# Mutating a minibinder against a Clr5 domain-containing protein

The target is a Clr5 domain-containing protein from Hypoxylaceae, possibly just one domain of it: MEAIQPPETVPTSDTRMTSMIEYRIPSYLVNPENLIRVLRENFQDNYRVKVRNDNYSISTPRKLTKSELIMCH

The starting design is an 81-residue minibinder: NNSSSSSLRRRILRKLEDLEAVLDWLTREAEEIREEIREAEARGASRREIERLKSDFKTYLALYRPYKRNFRRVERELAAQ

The target site has a helical part, with Pro32, Glu33, Ile36, Arg37 and Arg40, and a strand running from Arg48 to Arg52, with Asn53 and Tyr56 nearby. The binder's first helix reaches across both parts, while its second touches Pro32, Val51 and Arg52.

All structures and effects on binding here are a prediction model's presumably reasonable guesses, not measurements.

## 1. V22I

Binder Val22, in the first helix, rests against target Glu33 and Ile36. With isoleucine, the design scores far below the start and has no reliable docked position. The space probably cannot take an extra carbon.

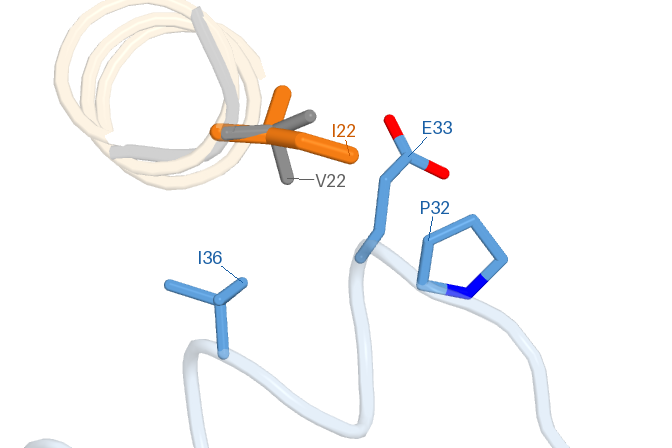
V22I, with the old side chain gray, the new one orange, and target Pro32, Glu33 and Ile36 blue. These views use one predicted model apiece and draw its polar contacts as dashes; the text follows the consensus of the predictions, so the two can differ.

## 2. E29I

Further along that helix, Glu29 lies against target Arg48 and forms a salt bridge with it. Isoleucine is predicted to be strongly deleterious, leaving the binder's placement uncertain. A branched hydrocarbon likely suits this polar spot poorly.

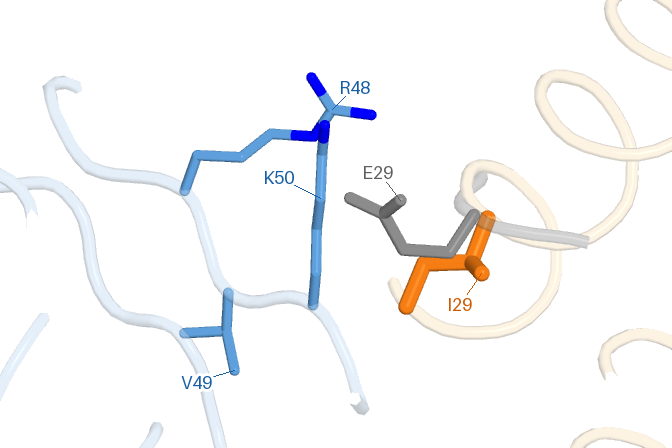
E29I overlaid on the earlier pose, beside target Arg48, Val49 and Lys50.

## 3. E29N+D56N

Two binder acids become neutral amides: Glu29, paired with target Arg48, and second-helix Asp56, paired with target Arg52. The result scores far below the start, with no convincing complex. Lost charge pairing may contribute, but neither mutation can be singled out.

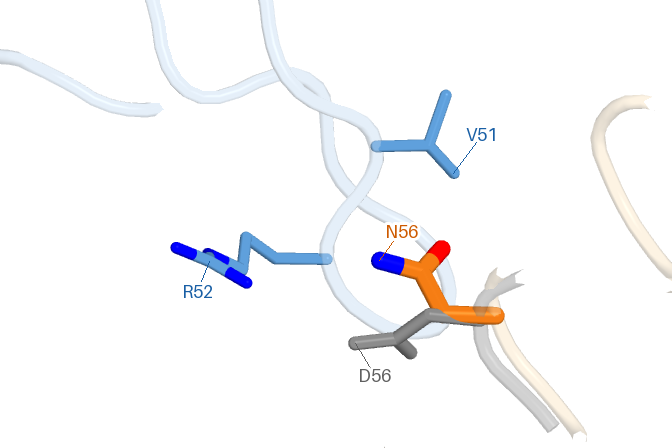
D56N overlaid on the earlier pose, near target Val51 and Arg52.

## 4. L19R+E29D

Binder Leu19, which touches target Glu33, becomes arginine, while the acid facing target Arg48 is shortened. The pair is predicted to be very damaging, and no dependable pose emerges. Aspartate may lack the reach, or arginine may crowd the target helix.

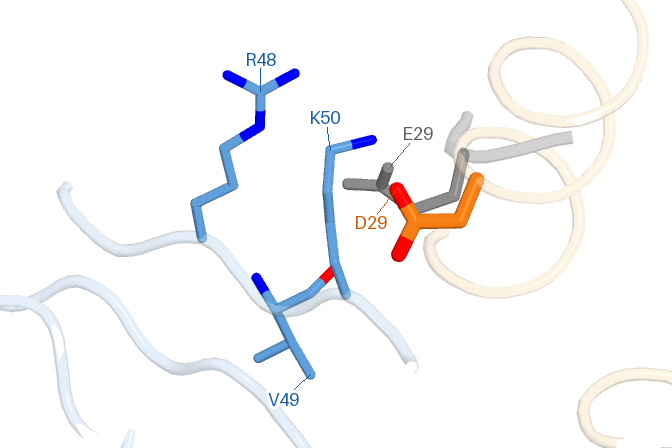
E29D beside target Arg48, Val49 and Lys50.

## 5. E17P+E32L

Binder Glu17 and Glu32 only graze target Arg40 and Arg48, respectively. Replacing both scores far below the start, with the docking unresolved. Proline is a plausible culprit because it interrupts a helix's backbone hydrogen bonds, though leucine also removes an acid near Arg48.

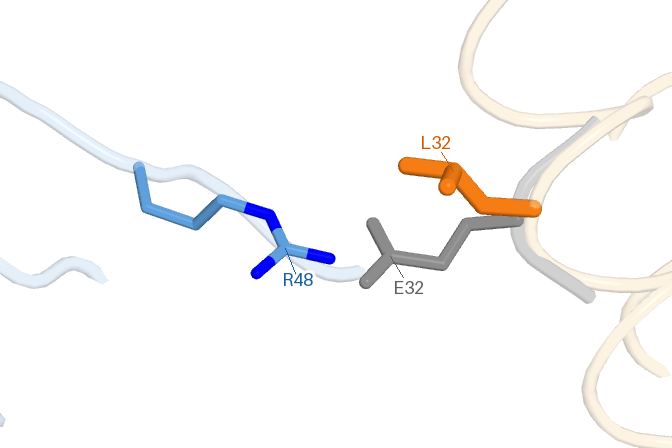
E32L overlaid on the earlier pose, next to target Arg48.

## 6. I12L+E31R

Ile12 and Glu31 sit in the binder's first helix without lasting target contact. The mutations are predicted to be beneficial, and this becomes the working design. Neither new residue engages the target, so contacts do not explain the gain.

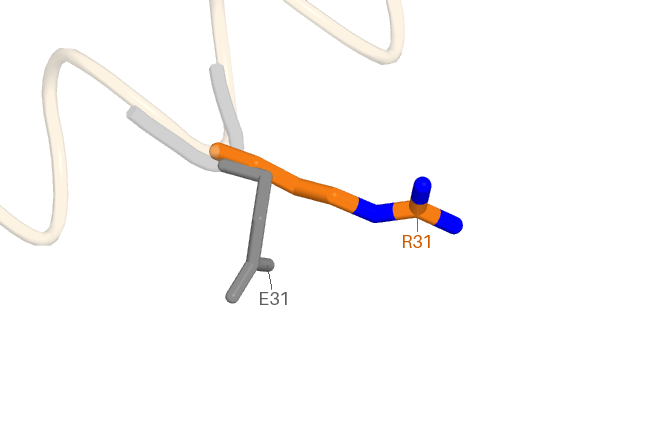
E31R, with no target residue close enough to draw.

## 7. R52S

The binder's own Arg52, in its second helix, brushes target Asn53. Serine scores above the working design and is kept. It makes no steady contact itself, but binder Asp56 gains a hydrogen bond to the backbone of Asn53. Removing a long, positive side chain may let this helix settle beside the arginine-bearing strand.

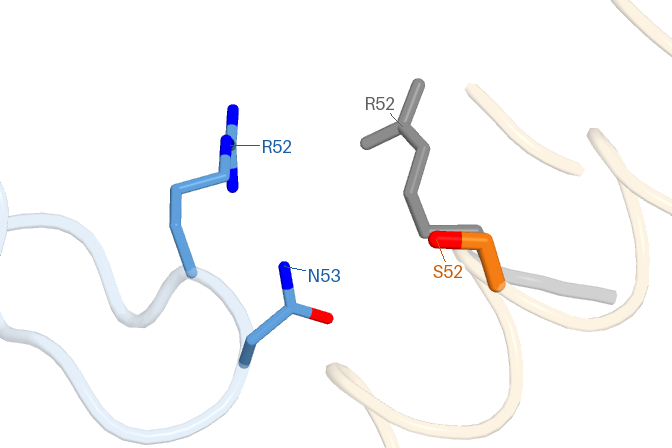
Binder mutation R52S near target Arg52 and Asn53.

## 8. L8I

Binder Leu8, early in the first helix, has no consistent target partner. Isoleucine is predicted to be neutral and is not adopted. It finds no partner either, which probably explains the indifference.

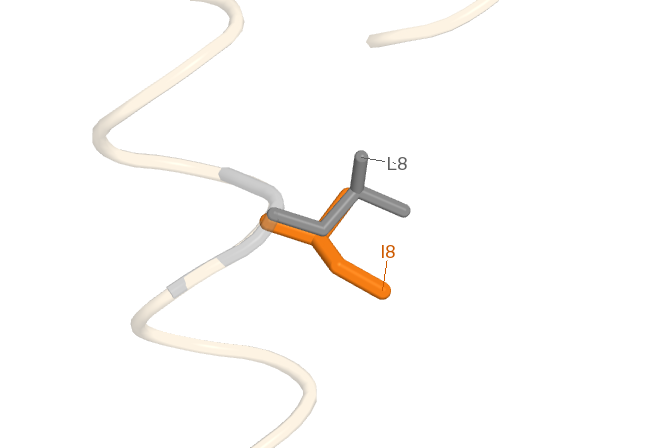
L8I, with no target residue within drawing range.

## 9. A30S+D56S+P66H

Binder Ala30 and Pro66 make no regular target contact, whereas Asp56 pairs with target Arg52 and bonds to the Asn53 backbone. The combination is predicted to be advantageous, and all three mutations join the working design.

Ser56 trades those interactions for a hydrogen bond to the backbone of target Val51. Ser30 and His66 stay off the interface, and binder Tyr67 loses a hydrogen bond to the backbone of target Glu33. Serine may fit the strand better, or removing proline may steady the second helix; the effects cannot be separated.

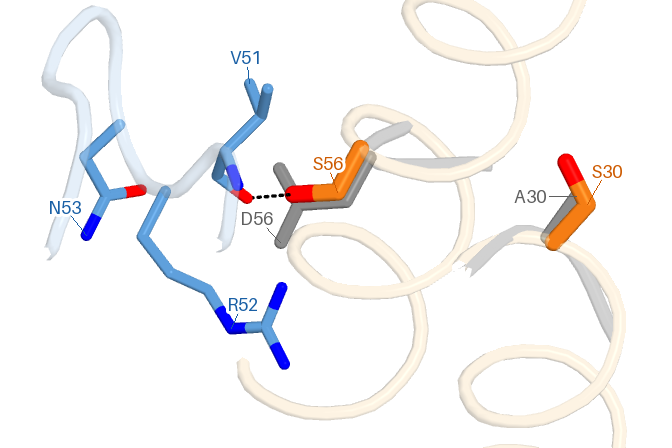
D56S and A30S, with target Val51, Arg52 and Asn53.

## 10. T59I

Thr59, in the binder's second helix, leans on target Val51. Isoleucine scores far below the working design and yields no trustworthy pose. Although it is more hydrophobic, it may be too bulky this close to the strand.

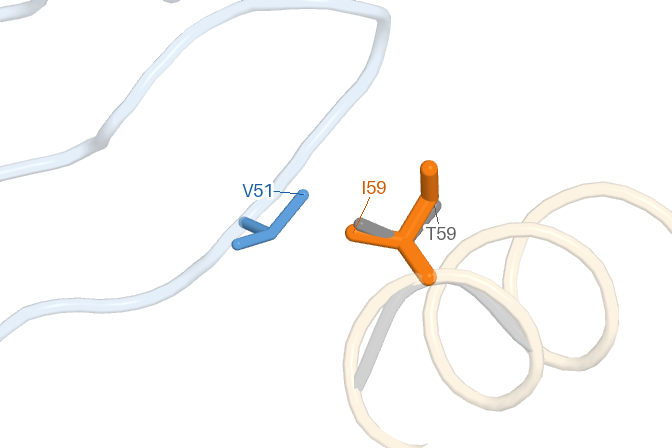
T59I overlaid on the earlier pose, beside target Val51.

## 11. Y60T

Binder Tyr60 presses against target Val51 and hydrogen-bonds to its backbone. Threonine is predicted to be tolerated, scoring about level, and the working design keeps tyrosine.

Thr60 hardly reaches Val51, but binder Glu29 leaves target Arg48 to touch Lys50 and bond to the Val51 backbone. Binder Trp25 also picks up target Tyr56. This rearrangement plausibly compensates for the missing ring.

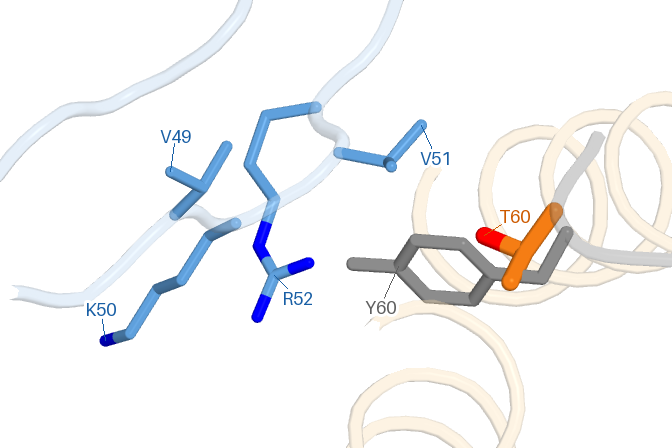
Y60T alongside target Val49, Lys50, Val51 and Arg52.

## 12. L19I+E29N+E32K

Binder Leu19 touches target Glu33, and in the working design both Glu29 and Glu32 form salt bridges with target Arg48. This set is predicted to be severely deleterious, with no clear binding arrangement. Swapping the acids for an amide and a lysine probably turns attraction into repulsion, though Ile19 could also contribute.

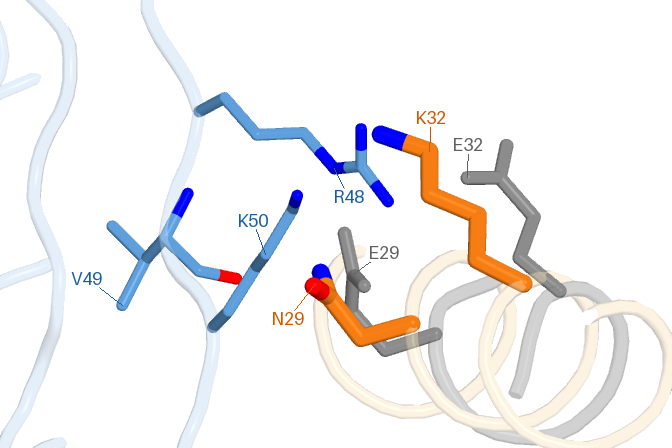
E29N and E32K overlaid on the earlier pose, with target Arg48, Val49 and Lys50.

## 13. L13R+S30L

Neither Leu13 nor Ser30, both in the binder's first helix, holds a target contact. The variant scores far below the working design.

The new residues also stay clear of the target, yet the interface shifts. Binder Glu29 moves from target Arg48 to Lys50, and Ser56 loses its bond to target Val51. Binder Val22 and Trp25 gain contacts with target Pro32 and Tyr56, respectively. Altered packing between the binder's helices might be the cause.

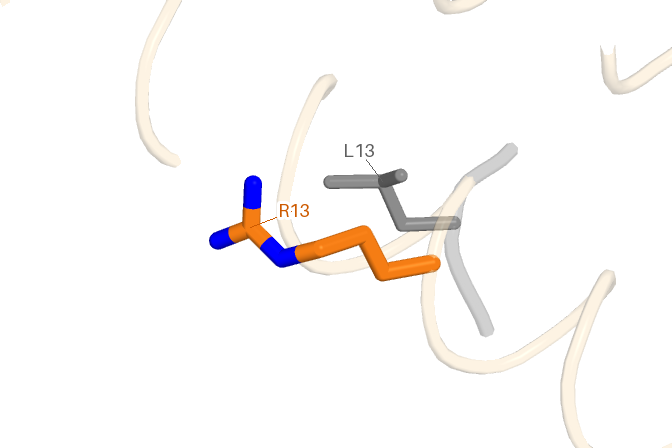
L13R, with no target residue near enough to show.

## 14. K15S+D18E+L53A

Binder Lys15 forms a salt bridge with target Glu33. Asp18 forms one with target Arg37 while sitting near the like-charged Glu33, and Leu53 skims target Arg52. Changing all three is predicted to be highly damaging, and the pose becomes uncertain. Removing lysine while lengthening the acid may worsen repulsion from Glu33.

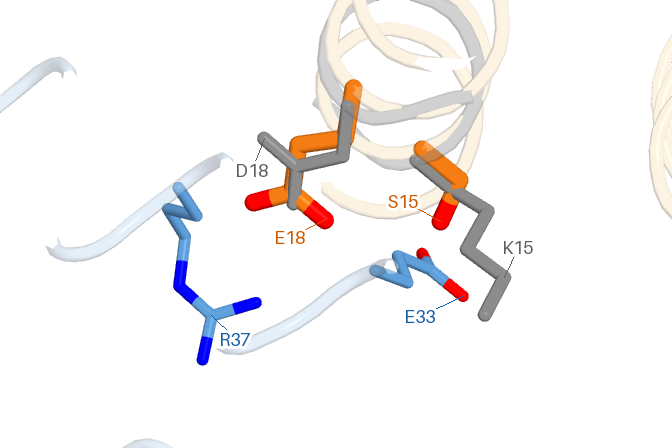
D18E and K15S overlaid on the earlier pose, facing target Glu33 and Arg37.

## 15. D18W+E36W+Y67M

Binder Asp18 and Glu36 pair with target Arg37 and Arg52, respectively, while Tyr67 covers target Pro32 and Glu33. This design scores far below the working design and cannot be placed reliably. Bulky tryptophans in place of salt bridges are a likely cause, although losing the tyrosine may matter too.

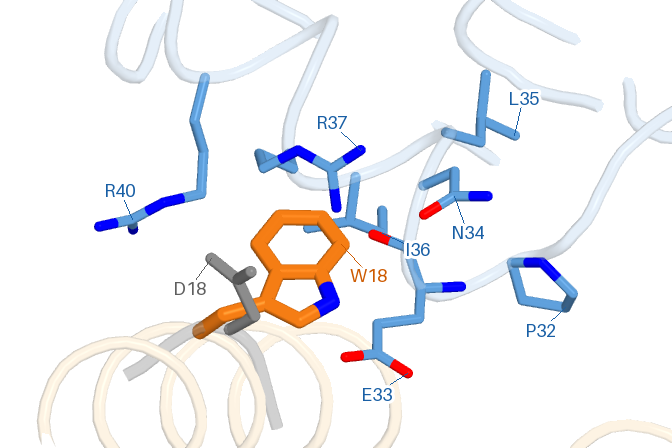
D18W overlaid on the earlier pose, near target residues including Glu33, Ile36, Arg37 and Arg40.

## 16. A21W

Ala21, in the binder's first helix, sits against target Arg40. Tryptophan scores about the same and is not carried forward. It also lies against Arg40, suggesting that there is room here but little reward for filling it.

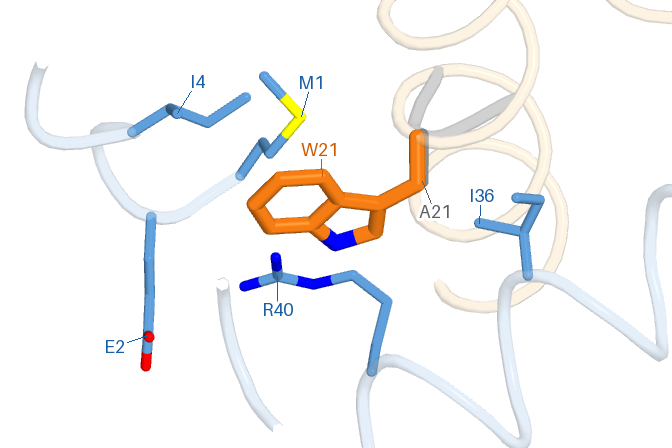
A21W with the old binder overlaid on the new pose, near target Met1, Glu2, Ile4, Ile36 and Arg40.

## The final design and what the target wants

The best design carries I12L+A30S+E31R+R52S+D56S+P66H, scores far above the start and has a confidently predicted interface: NNSSSSSLRRRLLRKLEDLEAVLDWLTRESREIREEIREAEARGASRREIESLKSSFKTYLALYRHYKRNFRRVERELAAQ

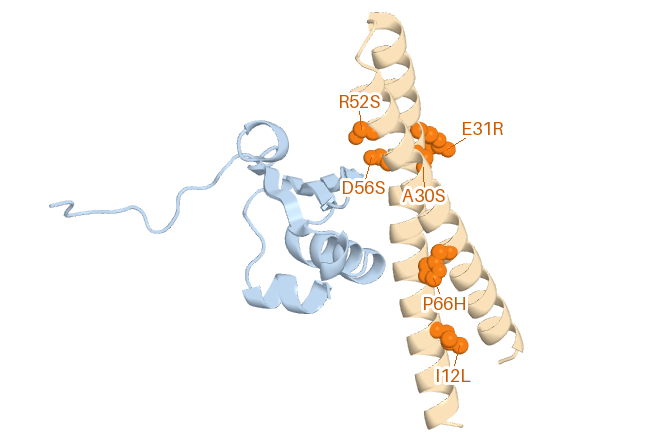
The final complex, with the target pale blue, the binder pale orange and side chains that differ from the start as orange spheres.

The predictions favor a closely fitted hydrophobic center. Binder Trp25 lies across target Ile36, Val49 and Val51 and hydrogen-bonds to the Val49 backbone, though no mutation tests it. Nearby, binder Val22 and Thr59 appear to need small side chains, since isoleucine at either is predicted to be very damaging. Binder Leu19 and Tyr67 add packing against the target helix.

Around that center, the favored design offers complementary charges: Lys15 for target Glu33, Asp18 for Arg37, Glu29 and Glu32 for Arg48, and Glu36 for Arg52. Every design that replaces Glu29 scores far lower, while the others are changed only in combinations.

Along the target strand, binder Ser56 and Tyr60 supply hydroxyls to the Val51 backbone, although threonine is tolerated at 60. Serine is favored over arginine at binder position 52, and position 21 accepts alanine or tryptophan. Overall, the predictions argue against crowding positions 22 and 59, stripping the first helix of its interface charges, or assuming that residues outside the interface are free to change.